The target is a cupin 2 conserved barrel domain-containing protein from the Patescibacteria group, possibly a single domain of it.

Target sequence: MEKLKFPWGELIIVSTTKELSVGMDIITPGSTPDEPGTYLKKGVAIYYVIDGKGLFQNKPIKRGDLIKIKAGQKMFLKNNSRKNLKILCVYLPPYDDANIGHKNQ

Starting binder, a 93-residue minibinder: DEYEIIFLDDDDDDDDIEKIFKRMYKALEFIIDFIIKNSGKGDKKELVGVLKAIVRVVVEEEKQSDDEDSSLYVEEWKELADEILKLIEEKLQ

The two are predicted to dock like this:
Amino acid sequence: MEKLKFPWGELIIVSTTKELSVGMDIITPGSTPDEPGTYLKKGVAIYYVIDGKGLFQNKPIKRGDLIKIKAGQKMFLKNNSRKNLKILCVYLPPYDDANIGHKNQ
Amino acid sequence: DEYEIIFLDDDDDDDDIEKIFKRMYKALEFIIDFIIKNSGKGDKKELVGVLKAIVRVVVEEEKQSDDEDSSLYVEEWKELADEILKLIEEKLQ
């Protein structure tokens, strides 16, 4: 599995096909992987909290929570805890920077 | 500002391993079904591979949680993972 390091933590690339991509975000304490107002222009995403706790759109999330994200919906994660936040991220279609938009908060 | 929370557990003191297993199973089953429903009629073998990779990563990371109860149930994690992997095969036959 490929690992990409960022100031906010790590992205582990689990699998990618023509139809979907699967990654795991390991988000360090105090970090945010995306800018506020980030959204998908098309398609859907699923976030599943594997371990840890934090915030999704300023609402608490914790181990075991499952979030379905539609195009146009804001998808802002923050790790406001003291341990790593591990989130499985599934994107249909595959994640592409060109498919990412930004809205005012 | 609209998103769907499908499985939100409000119990903050829930370290019960049986609840963790149940939530993980439900979440993985939902993810599997969702991907199958929303994937095209492409390569079934590739799709099976993706779904199995998801299950293996999730189970491995759940086992490595610093929650002491998780680390005591290694064989149960294996059995649950194997059950879900078999479910993937059945759904895609």

A short binder strand pairs with the target's backbone at L66 and K68. Two binder helices lie across the target's sheet, covering a largely hydrophobic surface that includes V22, I46, Y48 and L88. The end of the second helix and the acidic loop after it meet target D51, R63, K83 and K86. All structures and binding outcomes here are computational estimates, and none has been measured.

## Variant 1: S65->K

S65->K is predicted to diminish binding sharply. Binder S65 hydrogen-bonds to target D51 and R63, whereas the lysine variant has no reliable pose. A long, positive side chain probably fits poorly beside R63.

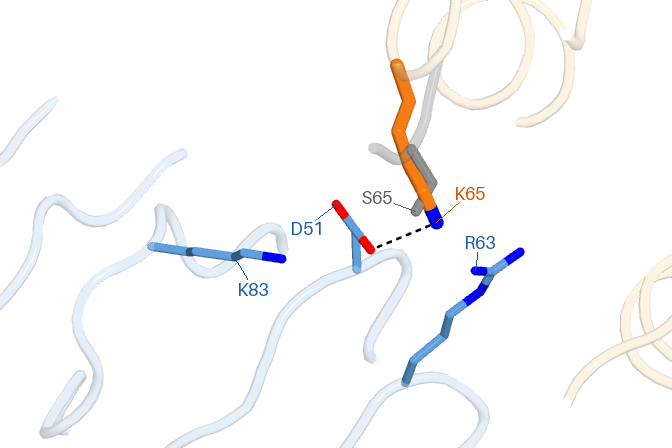
S65->K near target D51, R63 and K83, with the old side chain gray, the new one orange and target residues blue. Throughout, dashed lines are the polar contacts of just the one model drawn; some don't hold up in repeat predictions, and the text doesn't count them.

## Variant 2: E62->K

With E62->K, the binder is far less likely to bind, by the model. At the end of the second helix, E62 hydrogen-bonds to target Y48, rests against I50 and forms a salt bridge with R63. The variant cannot be placed with confidence, plausibly because reversing the charge turns attraction to R63 into repulsion.

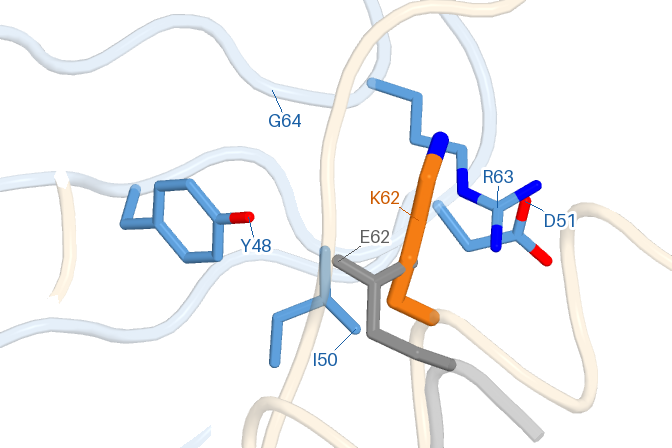
E62->K, laid onto the earlier pose, with target Y48, I50, D51, R63 and G64.

## Variant 3: I6->E

I6->E is computed to be unfavorable. This binder strand position keeps its backbone hydrogen bond and packing with target L66 but stops packing against K68, and no salt bridge forms instead. A branched, nonpolar side chain seems to cover this strand edge better.

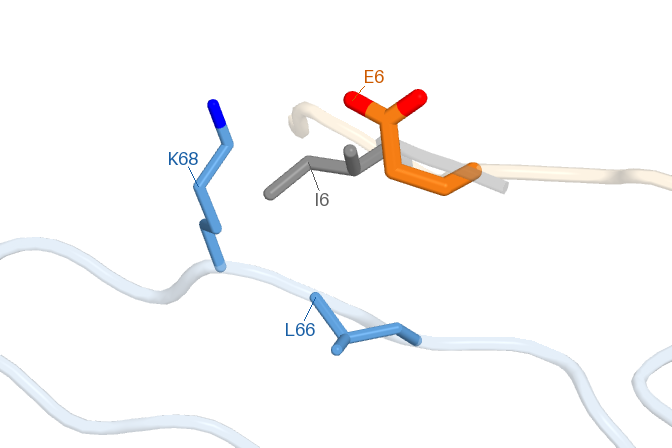
I6->E with target L66 and K68.

## Variant 4: V57->M

The edit V57->M is predicted to diminish binding. In the second helix, valine contacts target M1, V14 and M24. Methionine misses M1, and neighboring binder V58 loses target Y48, suggesting that the longer side chain disturbs the helix's fit.

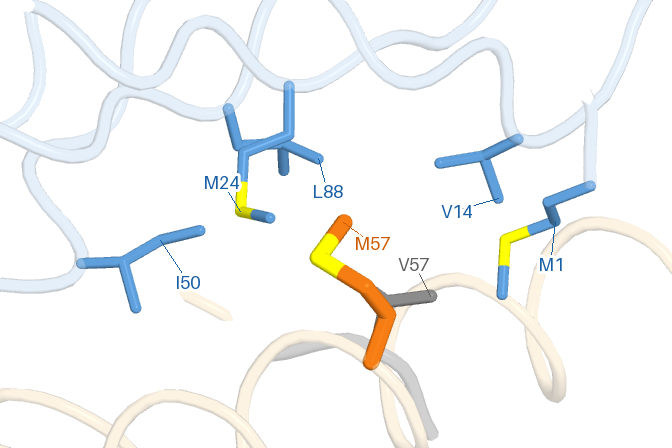
V57->M with target M1, V14, M24, I50 and L88.

## Variant 5: S65->Q

S65->Q is computed to be strongly unfavorable. Glutamine leans against target D51 without making serine's hydrogen bonds to D51 and R63, and binder R23 ends up near the like-charged R63. Since neither lysine nor glutamine is tolerated, the site appears to need a short polar group.

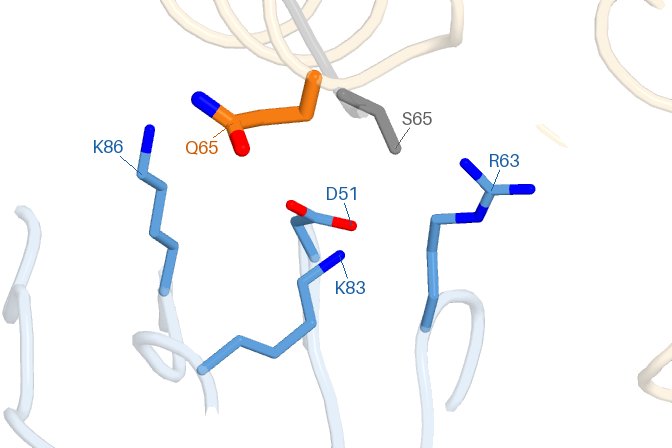
S65->Q with target D51, R63, K83 and K86.

## Variant 6: E62->L

By the model, E62->L makes binding much less likely. No dependable pose emerges. Leucine could in principle pack against target I50, but it cannot replace glutamate's polar bonds to Y48 and R63, so the problem at this position likely goes beyond charge repulsion.

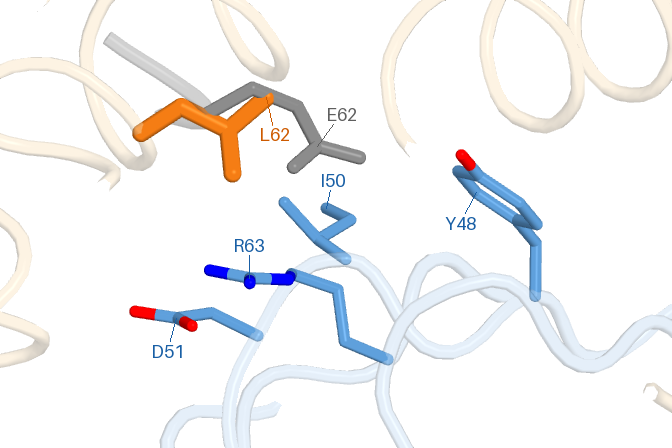
E62->L with target Y48, I50, D51 and R63.

## Variant 7: V58->D

V58->D is predicted to diminish binding greatly. Binder V58 nestles among target Y48, I50 and L88, while the aspartate variant's placement is uncertain. Burying a carboxylate in this nonpolar patch would strip its water with little compensation, a likely cause.

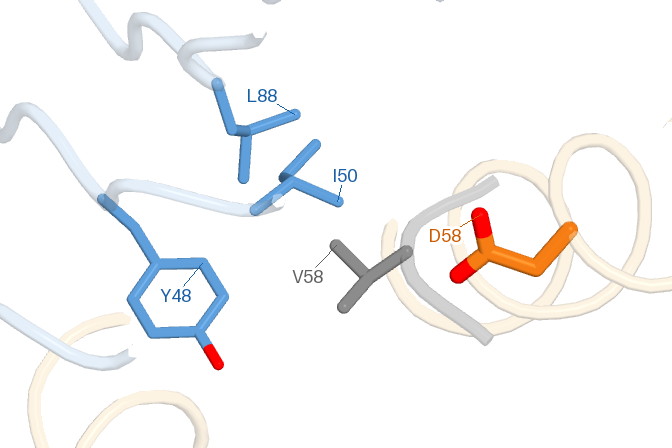
V58->D, laid onto the earlier pose, with target Y48, I50 and L88.

## Variant 8: D11->S

D11->S leaves predicted binding about the same. In the loop after the binder's strand, D11 has a backbone hydrogen bond to target K62. Serine only grazes K62, and binder D9 loses its bond there too, so these links seem dispensable. The starting design remains the current lead.

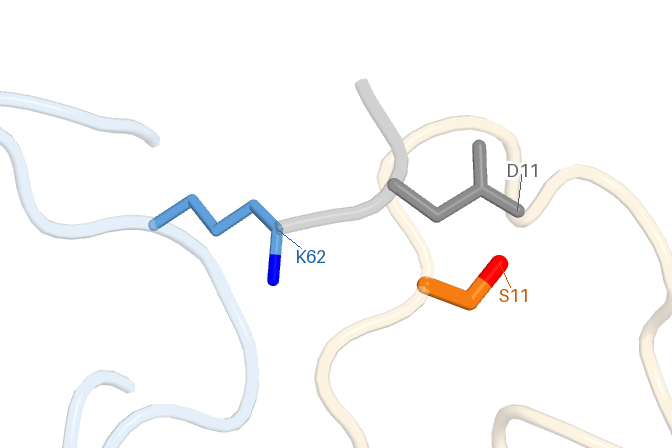
D11->S with target K62.

## Variant 9: V50->A

V50->A is predicted to boost binding greatly. Valine, in the second helix, presses against target S15 and L20, whereas alanine just brushes S15, T17 and L20. The smaller side chain may relieve crowding, and alanine also suits helices better. Elsewhere, binder D1 gains a salt bridge with target K103 and binder S70 loses its hydrogen bond to R63. This variant becomes the current lead, and A50 is carried forward.

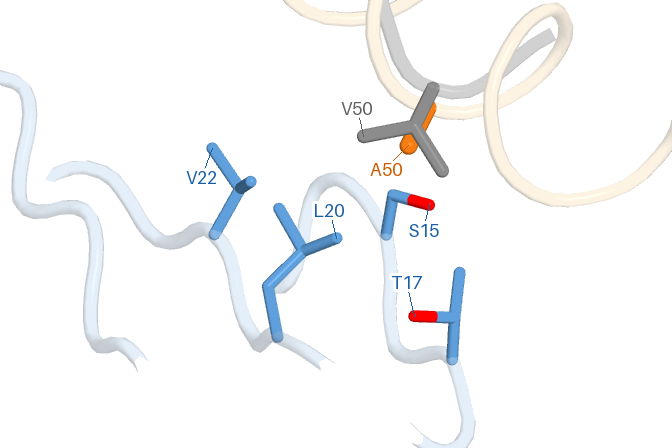
V50->A with target S15, T17, L20 and V22.

## Variant 10: G40->H

G40->H is computed to be roughly neutral against the current lead. This binder loop position keeps its backbone hydrogen bond to target E19, a contact that needs no particular side chain. The edit is not kept.

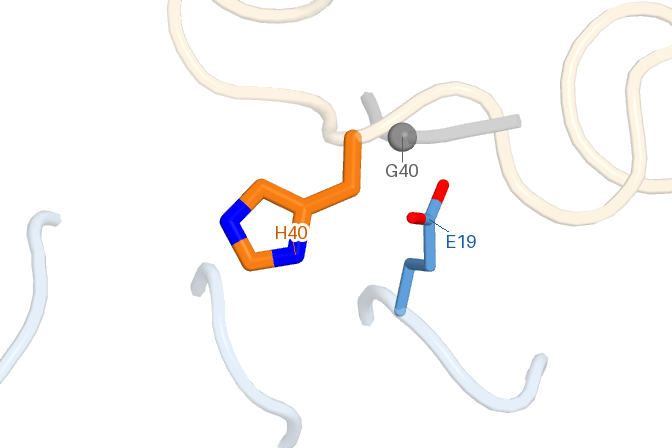
G40->H with target E19.

## Variant 11: A50->R

With A50->R, the model finds the binder far less likely to bind. Arginine packs against target T17, while binder E46 loses T17 and binder I35 loses target V90. Together with the valine result, this suggests that position 50 has little room.

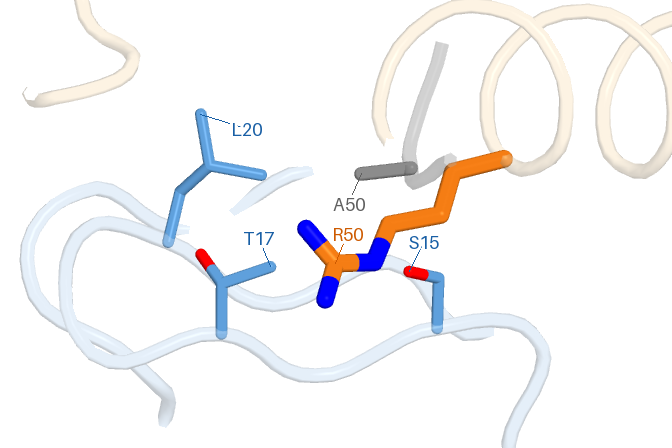
A50->R with target S15, T17 and L20.

## Variant 12: E62->D

E62->D is computed to be unfavorable. Aspartate retains the salt bridge with target R63 but loses the hydrogen bond to Y48, the packing against I50 and the backbone bond to R63. Keeping the charge seems to soften the loss relative to lysine or leucine, but glutamate's reach appears to matter too.

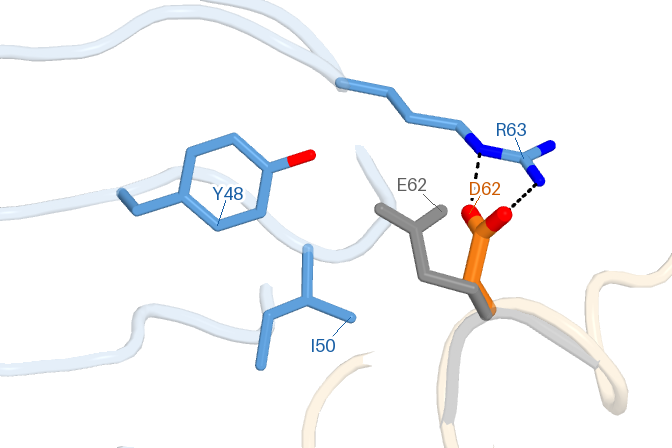
E62->D with target Y48, I50 and R63.

## Variant 13: M24->F

M24->F, in the binder's first helix, is predicted to diminish binding severely. Both side chains make only glancing contact with target Y48, and binder I6 loses its packing against target K68. These contacts do not explain so large a drop.

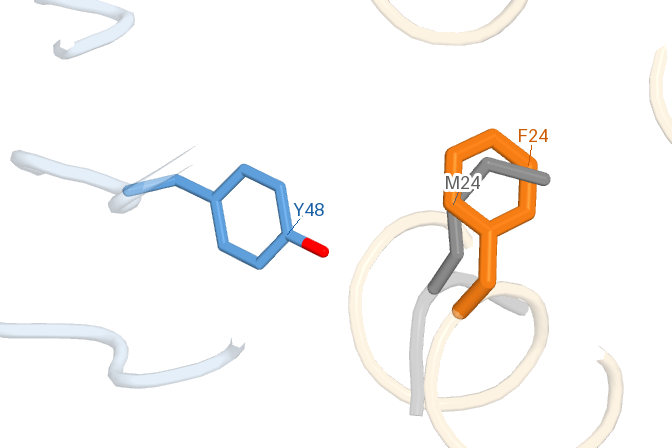
Binder M24->F with target Y48.

## Variant 14: E62->M

The edit E62->M is computed to be highly unfavorable. Methionine is close to glutamate in length, yet it only skims target Y48, I50 and R63, with no hydrogen bond or salt bridge. Reach without the carboxylate is apparently not enough.

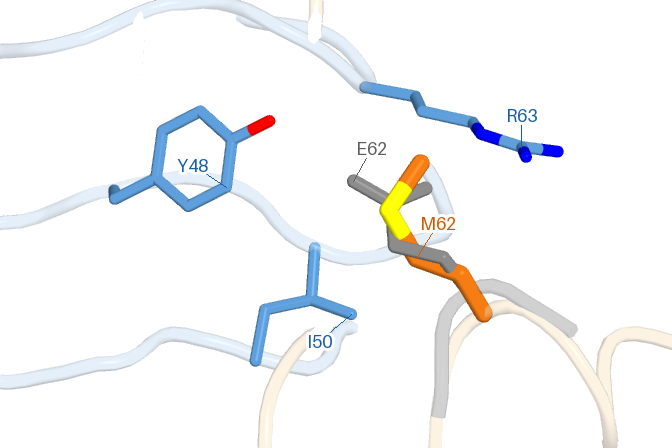
E62->M with target Y48, I50 and R63.

## Variant 15: I54->A

I54->A makes the binder less likely to bind, by the model. Both residues contact target V22 from the second helix, but alanine presumably fills less of the hydrophobic space. Binder D1 also loses its salt bridge with target K103. The predicted benefit of alanine at position 50 does not extend one turn along the helix.

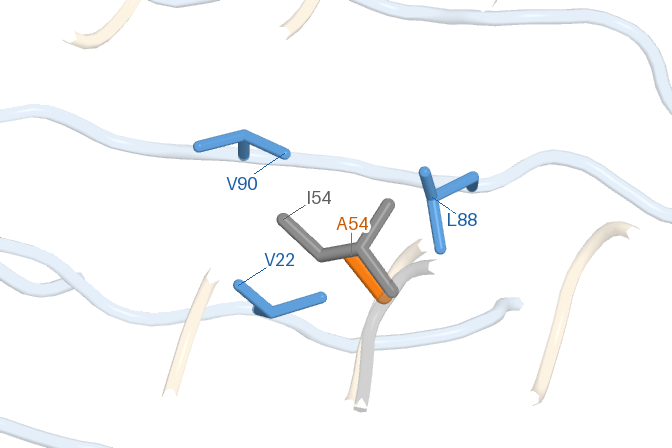
I54->A with target V22, L88 and V90.

## Variant 16: F34->L

F34->L is predicted to diminish binding substantially. From the first helix, phenylalanine spans target V44, I46, K68 and L92. Leucine reaches only I46 and K68, and neighboring binder I35 trades target L20 for L92. The broad ring seems necessary to cover this patch.

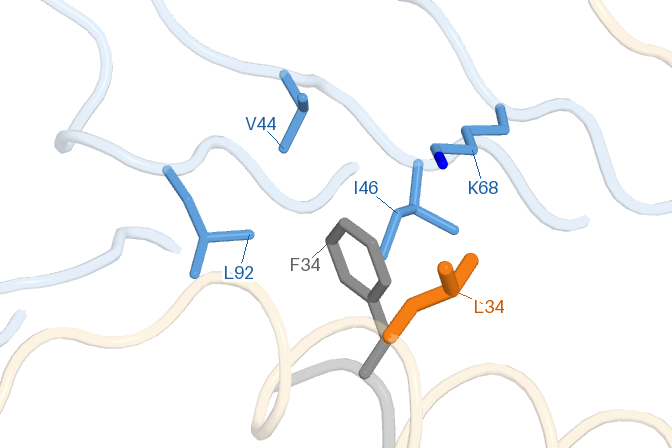
F34->L with target V44, I46, K68 and L92.

## Variant 17: L8->F

L8->F is computed to be favorable. Just past the binder's strand, leucine hardly reaches target D65, whereas phenylalanine packs against L66, probably extending the hydrophobic cover there. Binder D67 also gains a backbone hydrogen bond to target R63, and S70 regains its bond to R63. The edit is kept in the current lead.

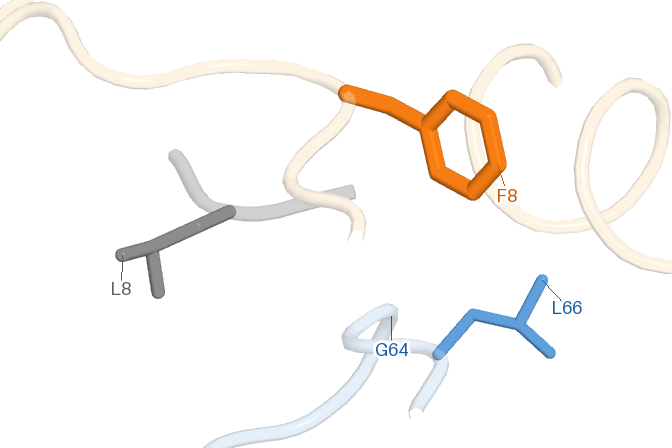
L8->F with target G64 and L66, the old binder laid onto the new pose.

## The resulting design

The best design overall carries L8->F + V50->A. It is far more likely to bind than the start, by the model, and its interface is predicted with confidence.

Final sequence: DEYEIIFFDDDDDDDDIEKIFKRMYKALEFIIDFIIKNSGKGDKKELVGALKAIVRVVVEEEKQSDDEDSSLYVEEWKELADEILKLIEEKLQ

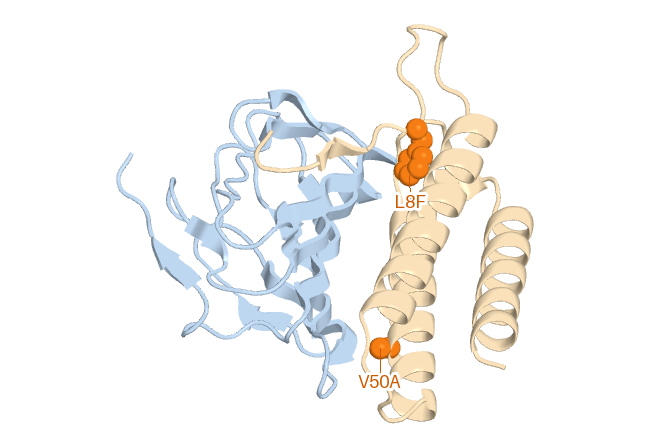
The whole final complex, with the target pale blue, the binder pale orange and side chains that differ from the start as orange spheres.

## What the target wants

Around target R63, the predictions favor precisely sized polar groups. Binder position 62 needs glutamate's charge and length to engage both R63 and Y48, and position 65 suits a short serine between D51 and R63. Positive or nonpolar residues at 62 and long ones at 65 are best avoided.

Across the sheet, they favor nonpolar side chains matched to the available space: F34 over target V44, I46 and L92, I54 against V22, V57 by M1, V14 and M24, and V58 against Y48 and L88. Position 50, facing target S15, T17 and L20, does best with a small alanine. Along the paired strand, the preference is for hydrophobic I6 and aromatic F8 over target L66.

Binder loop positions 11 and 40 tolerate the edits tried. Elsewhere, the predictions argue against acids at 6 or 58, smaller side chains at 34 or 54, and added bulk at 24, 50 or 57.